# Mutating a minibinder against a Halobacteriales cupin

A histidine in a loop of the target lies at the heart of this site, touched by both a phenylalanine and a leucine of the starting 76-residue minibinder. The target is a cupin domain-containing protein from unclassified Halobacteriales. All structures and binding outcomes here are computed, with no measurements behind them.

Target: MSEQASTPQIRRVEDIEYESVGAADGMEKGVLVGEEHGAPNLAIRRFTLAPGGSVPRHTNEIEHEQYVLEGEYVVGIDDTEYTVSAGDTLHIPAGVVHWYRNEGDEQGAFLCAVPTGDDEIKLVE

Starting binder: GLSPKEQKSEAFFDFDMTYREYVKNGGDEESFERLQKAARRFALLWGHAEELKQNGGKLTREQIREIAKKYMEQLQ

A model of the two together, with the target as the first chain:
Amino acid sequence: MSEQASTPQIRRVEDIEYESVGAADGMEKGVLVGEEHGAPNLAIRRFTLAPGGSVPRHTNEIEHEQYVLEGEYVVGIDDTEYTVSAGDTLHIPAGVVHWYRNEGDEQGAFLCAVPTGDDEIKLVE
Amino acid sequence: GLSPKEQKSEAFFDFDMTYREYVKNGGDEESFERLQKAARRFALLWGHAEELKQNGGKLTREQIREIAKKYMEQLQ
Repeated sequence: MSEQASTPQIRRVEDIEYESVGAADGMEKGVLVGEEHGAPNLAIRRFTLAPGGSVPRHTNEIEHEQYVLEGEYVVGIDDTEYTVSAGDTLHIPAGVVHWYRNEGDEQGAFLCAVPTGDDEIKLVE
Repeated sequence: GLSPKEQKSEAFFDFDMTYREYVKNGGDEESFERLQKAARRFALLWGHAEELKQNGGKLTREQIREIAKKYMEQLQ
């Protein structure tokens, strides 16, 4: 038990499972490393956004830090739209409305770092 | 007016905001009334019209919770 907890982990690219984000059009999400892989404080996810893809306006209870890996696409934050491209870094504060549109012909992709912990829509009983 | 894509996006946002308000207000009837309106529009544009037919054009609290869970957890 303790020997596995002390061992570094390498997550190989071919072992990352991607799933469609049903609330989005043309977006897939892969958890590169996170809580289920023994990372107690941070998760790193990779998202892809197909040409013509989009994510509706929404909010999150936690902040998001992103690094653009591929492509050029639009990110809306609050009431302003920004065009981002590979190499750009973004900070989206907790509770701030944001959205995405990929109006180009190439896939967009970004890393997204988030704190681990509760970011749940609290259920009313 | 709004394009179909814009209509879907606005319906999503309205549902997201009214659901979060409803949760923050402890599920009171006033916030539920606003949520019901947004949730019905969302259901029509996002492929949940059958749930509306089952309940005479309205969604139950449980149905709304399940729909919100399905879509909003995906955007974390």

Target residues are marked as such; all others belong to the binder.

## Mutant 1

Q: In helix 1, D16 hydrogen-bonds to target T59, and V23 touches target K122 and V124. In helix 4, Q74 bonds to the backbone of target G22 and A23. What happens to binding with D16Q, V23D and Q74E?

A: Predicted binding increases, and all three are kept. Q16 retains its bonds and reaches target H58, E74 preserves the old contacts, and D23 has no steady partner. Glutamine's extra reach may help, though no mutation is tested alone.

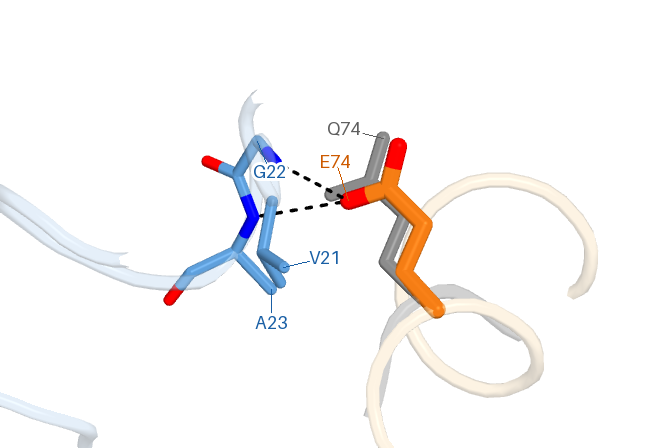
Q74E beside target V21, G22 and A23, with the old side chain gray, the new one orange and target residues blue. These views use one predicted model apiece and draw its polar contacts as dashes; the text goes by what most predictions agree on, which may be fewer bonds.

## Mutant 2

Q: At the C-terminus, L75 nestles against target A23, V55 and H58, and Q76's backbone bonds to target R45. If we make L75E and Q76N, do we lose affinity?

A: Yes, predicted affinity falls. N76 keeps that bond, but E75 only grazes target K29 and R45. A charged group probably suits leucine's largely nonpolar niche poorly.

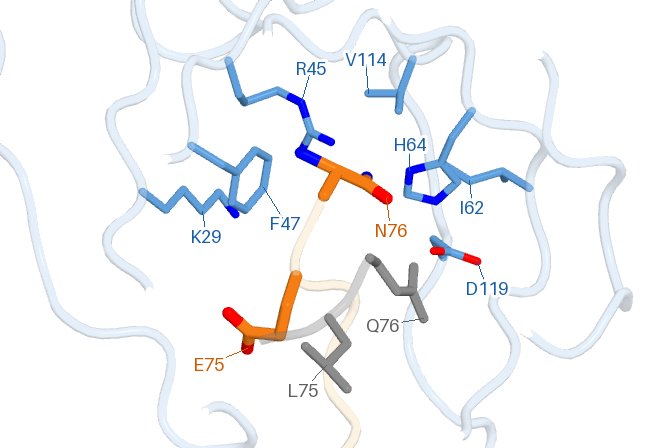
L75E and Q76N near target K29, R45 and H64.

## Mutant 3

Q: K5 in helix 1 forms a salt bridge with target D25, and W46 in helix 2 touches target A23 and P56. Weaker or stronger with K5Q and W46Y?

A: Stronger in the model, so both carry forward. Q5 hydrogen-bonds to target S54, Y46 still touches target A23, and K8 takes over the salt bridge. The binder may benefit from engaging both polar partners.

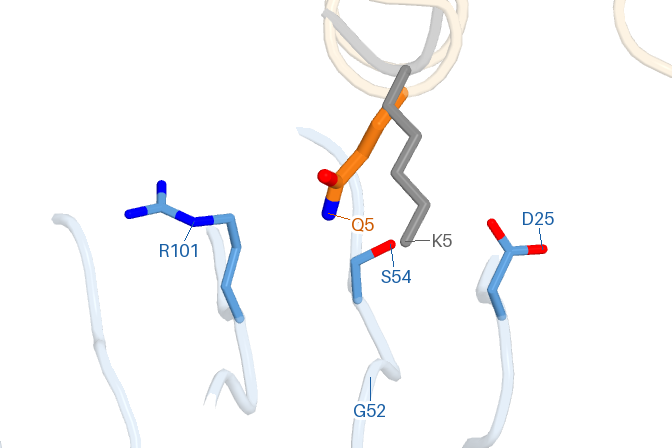
K5Q near target D25, G52 and S54.

## Mutant 4

Q: Y19 in helix 1 currently has no steady contact, and E73 in helix 4 grazes target K29. What do Y19G and E73D do to binding?

A: Predicted binding stays put, and neither is kept. G19 skims target I121 and L123, while D73 nears the like-charged target E120. Perhaps there is little contact to lose.

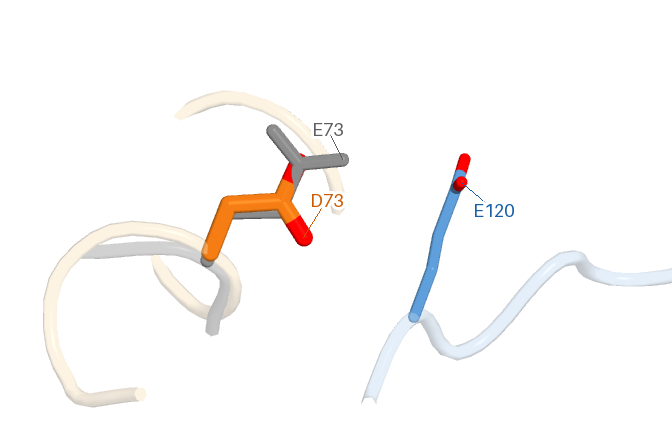
E73D beside target E120.

## Mutant 5

Q: K8 pairs with target D25, Y46 touches target A23, and E73 grazes target K29. Do K8M, Y46N and E73F cost affinity?

A: Yes, predicted affinity falls sharply. The binder cannot be placed reliably, so blaming the lost charge or ring is only a guess.

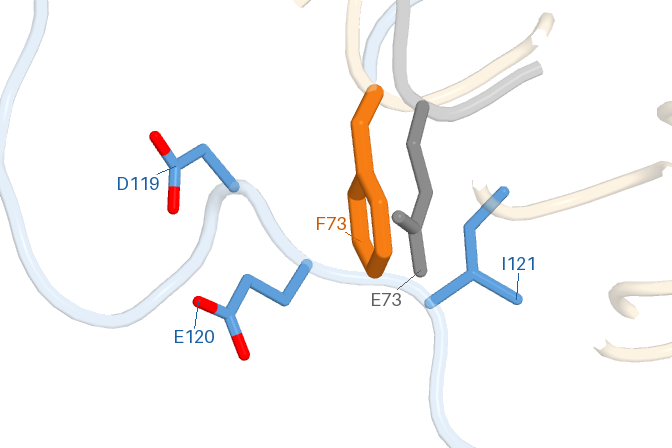
E73F with target D119, E120 and I121.

## Mutant 6

Q: Q16 contacts target H58 and T59, and E74 bonds to target G22 and A23. Weaker or stronger with Q16W and E74G?

A: Much weaker, by prediction. W16 keeps both partners, whereas G74 loses its hydrogen bonds. Glycine, which also tends to loosen helices, is the likelier cause.

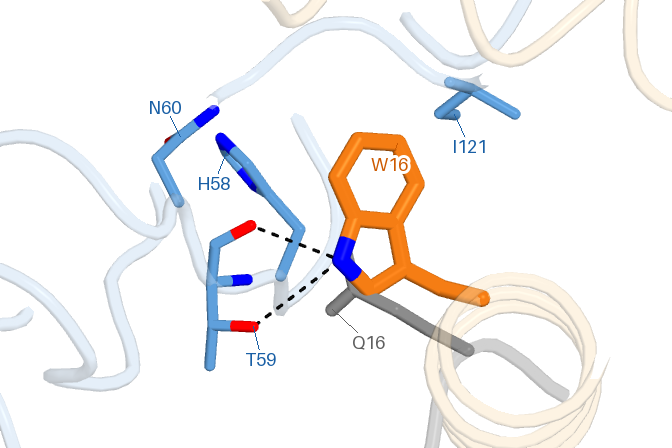
Q16W beside target H58, T59 and N60.

## Mutant 7

Q: Y46 and E74 both contact the loop around target A23. Suppose we introduce Y46R and E74K: what happens?

A: Computed binding decreases. R46 now bonds to the backbone of target G22 and A23, while K74 pairs with target E19. This apparently fails to replace the ring and glutamate.

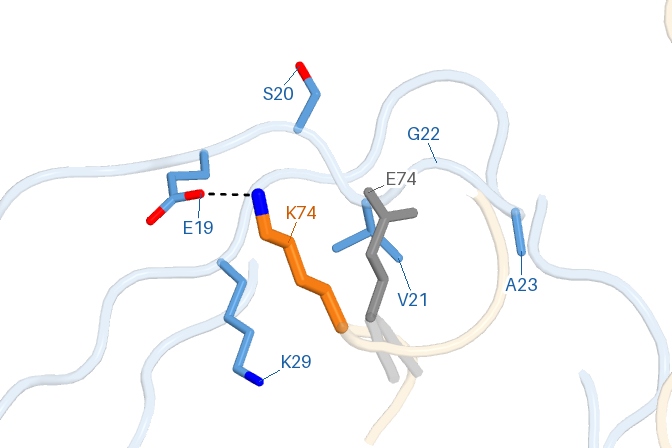
E74K near target E19, V21, G22 and A23.

## Mutant 8

Q: Y46 and E74 hold that same loop, and Q76's backbone bonds to target K29 and R45. If we make Y46M, E74D and Q76S, do we lose affinity?

A: Yes, modelled affinity falls. D74 pairs with target K29 and S76 finds new partners, including target F47 and Q66, but M46 hardly reaches the loop. Aspartate may be too short to preserve glutamate's bonds.

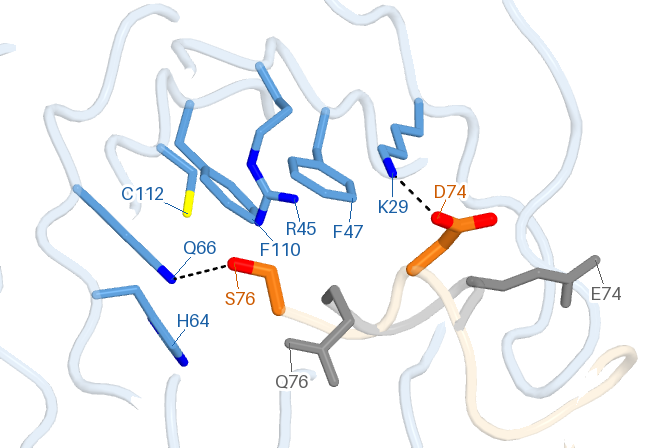
Q76S and E74D near target K29, F47 and Q66, with the old binder laid onto the new pose.

## Mutant 9

Q: K8 pairs with target D25, while R65 in helix 4 lacks a steady partner. Weaker or stronger with K8R and R65Y?

A: Stronger as predicted by the model, making this the best design so far. R8 keeps the salt bridge, and Y65 lies against target I121, K122 and L123. Y19 and Y22 gain hydrogen bonds to the backbone of this target tail, suggesting that the new ring helps settle it.

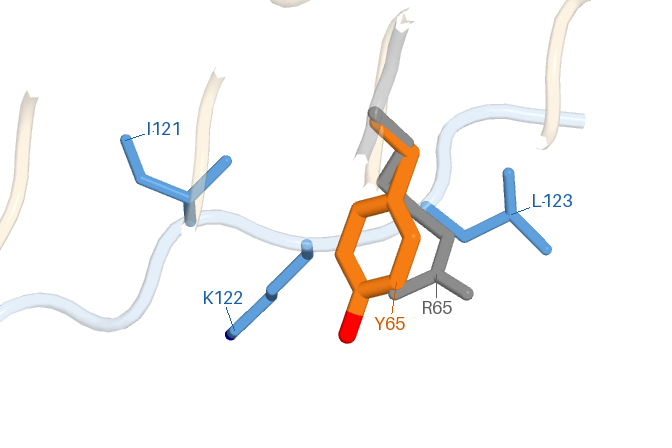
R65Y beside target I121, K122 and L123.

## Mutant 10

Q: R20 in helix 1 bonds to target T59 and E61, A68 in helix 4 grazes target I121, and E74 holds target G22 and A23. What follows from R20N, A68K and E74K?

A: Predicted binding decreases greatly. N20 loses arginine's bonds, K68 finds no steady partner, and K74 turns to target E19. Losing polar anchors on both helices probably explains the drop.

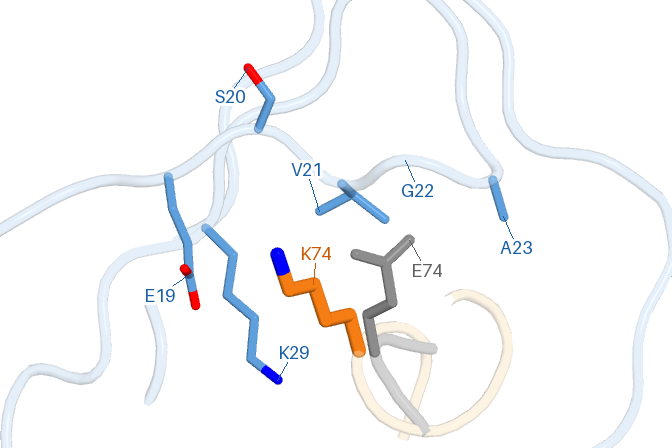
E74K near target E19, G22, A23 and K29.

## Mutant 11

Q: F12 in helix 1 rests on target A23, P56 and H58, and Y71 in helix 4 on target G22 and A23. Do we lose affinity with F12V and Y71W?

A: Yes, the predicted loss is large, and no reliable binding arrangement emerges. Valine may leave a gap or tryptophan may crowd the loop, but no contacts are available to decide.

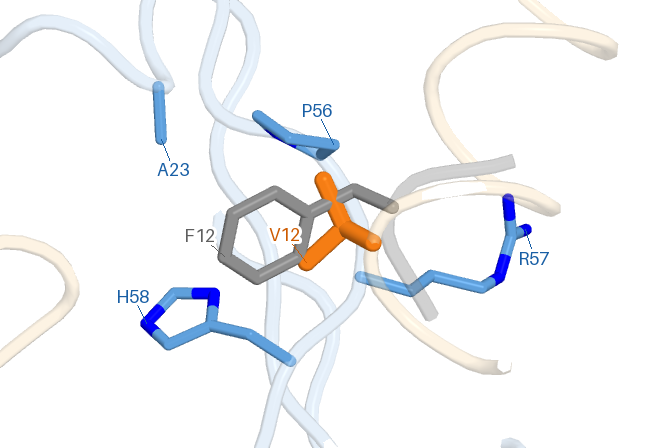
F12V with target A23, P56 and H58.

## Mutant 12

Q: F12 and L75 share target A23 and H58, while K69 in helix 4 touches target I121. Weaker or stronger with F12Y, K69H and L75T?

A: Weaker in the model. Y12 retains the ring's contacts, H69 makes only glancing ones, and T75 loses target A23 and V55. Small, polar threonine probably fills leucine's niche less well.

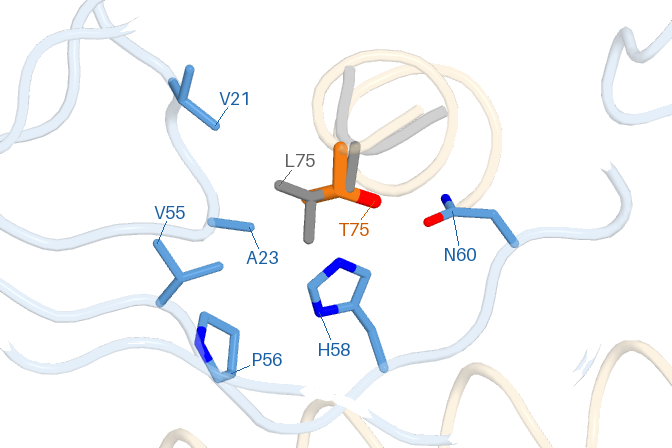
L75T near target A23, V55, H58 and N60.

## Mutant 13

Q: I64 in helix 4 has no steady contact, E73 touches target E120 and I121, and Q76 bonds to target R45. What happens with I64V, E73D and Q76D?

A: Expected binding holds about level, and none is kept. V64 remains unengaged, D73 keeps its partners, and D76 gains a salt bridge to target R45. Hydrogen bonds lost at Y22 and E74 may offset it.

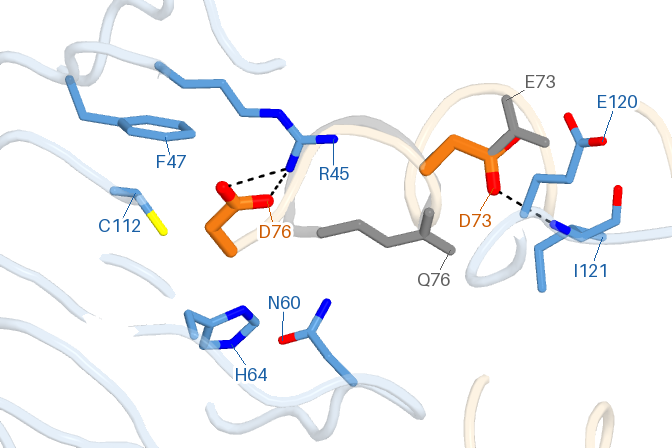
Q76D and E73D near target R45, E120 and I121, with the old binder laid onto the new pose.

## Mutant 14

Q: Y22 in helix 1 bonds to target V124, which loop residue G27 grazes, and E74 bonds to target G22 and A23. Do Y22L, G27V and E74L cost affinity?

A: Yes, computed affinity falls. Both leucines still touch the target, and V27 meets target V124 and E125. Nonpolar contact seems a poor substitute for the lost side-chain hydrogen bonds.

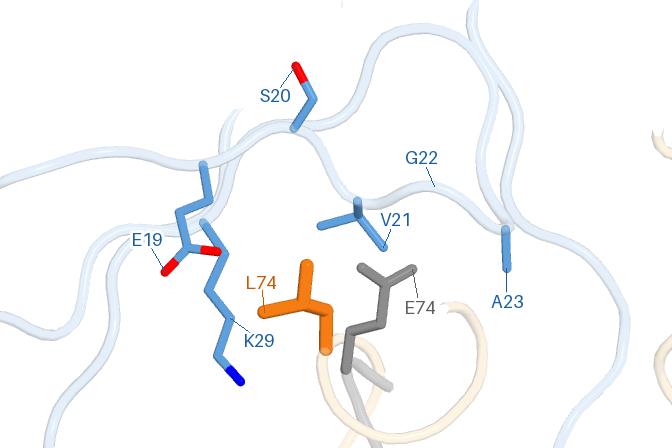
E74L near target E19, V21, G22 and A23.

## Mutant 15

Q: E73 again starts against target E120 and I121, and Q76 against target R45. Weaker or stronger with just E73D and Q76D?

A: Neither, by prediction, and the best design so far stands. The salt bridge and lost bonds of mutant 13 recur, suggesting that I64V matters little.

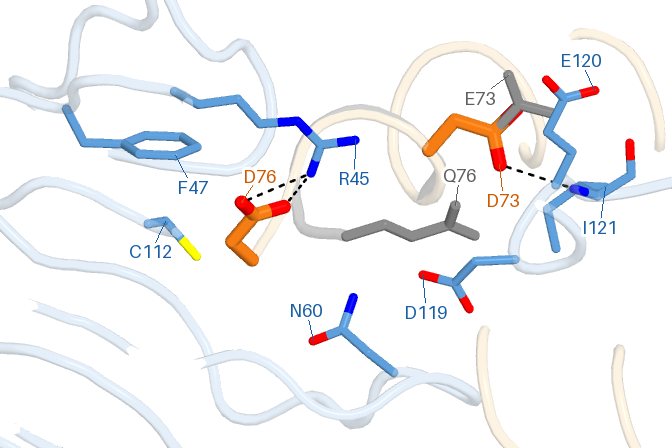
Q76D and E73D near target R45, F47 and E120, with the old binder laid onto the new pose.

## Mutant 16

Q: R8 and R20 pair with target D25 and E61 respectively, and L75 touches target A23, V55 and H58. What do R8N, R20A and L75G do to binding?

A: Predicted binding drops steeply, leaving no trustworthy pose. Removing both charges and a nonpolar anchor is plausibly too much at once.

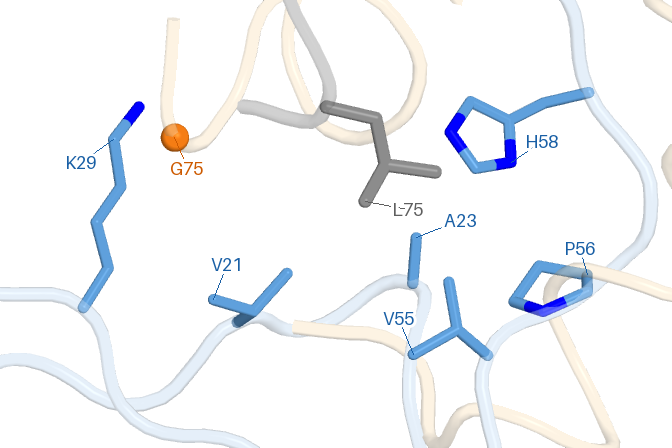
L75G near target A23, V55 and H58, with the mutant laid onto the earlier design's pose.

## Mutant 17

Q: Q5 hydrogen-bonds to target G52 and S54, and Q16 to target T59. If we make Q5N and Q16L, do we lose affinity?

A: Yes, modelled affinity falls. N5 loses steady contact, L16 keeps only its packing against target H58, and R8's salt bridge disappears. Asparagine probably lacks the reach, and leucine's side chain cannot hydrogen-bond.

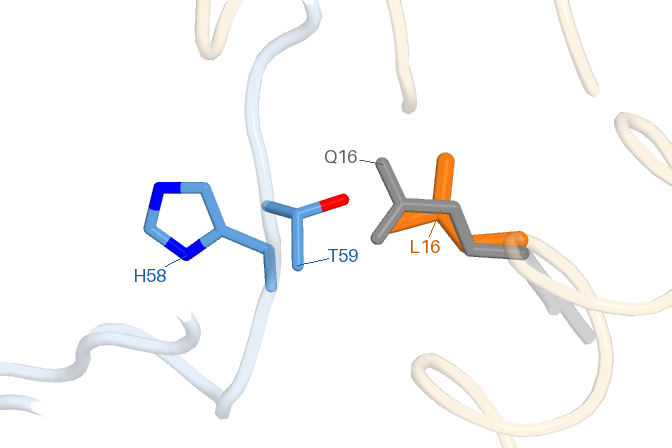
Q16L beside target H58 and T59.

## What this target wants

Mutant 9 is the best overall, predicted to bind far better than the start. It carries K5Q, K8R, D16Q, V23D, W46Y, R65Y and Q74E.

Final binder: GLSPQEQRSEAFFDFQMTYREYDKNGGDEESFERLQKAARRFALLYGHAEELKQNGGKLTREQIYEIAKKYMEELQ

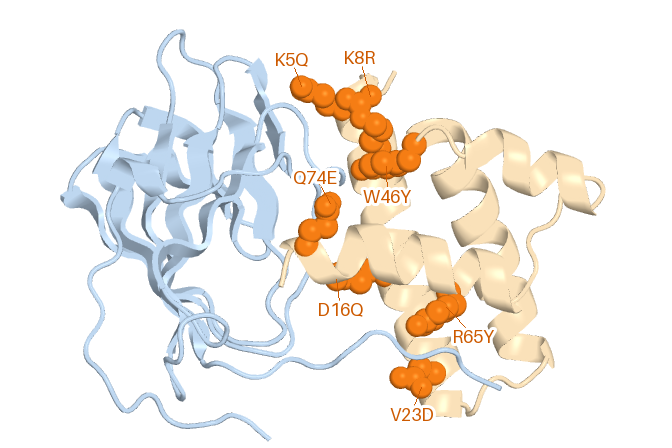
The final complex, with the target pale blue, the binder pale orange and side chains changed from the start as orange spheres.

Because mutations come in groups, preferences at single positions are inferences. The predictions favor a nonpolar center, with F12 and L75 against target A23 and H58, flanked by rings at 13, 46 and 71. They also favor tyrosines at 19, 22 and 65 along the target's tail.

Around that center, they favor long polar side chains: glutamine at 5 and 16 for target S54 and T59, positive charges at 8 and 20 for target D25 and E61, and glutamate at 74 for the backbone of target G22 and A23.

Aspartates at 73 and 76 are tolerated without predicted gain. The predictions argue against removing the ring at 12, putting small or charged residues at 75, and trading position 74's hydrogen bonds for a salt bridge or nonpolar contact.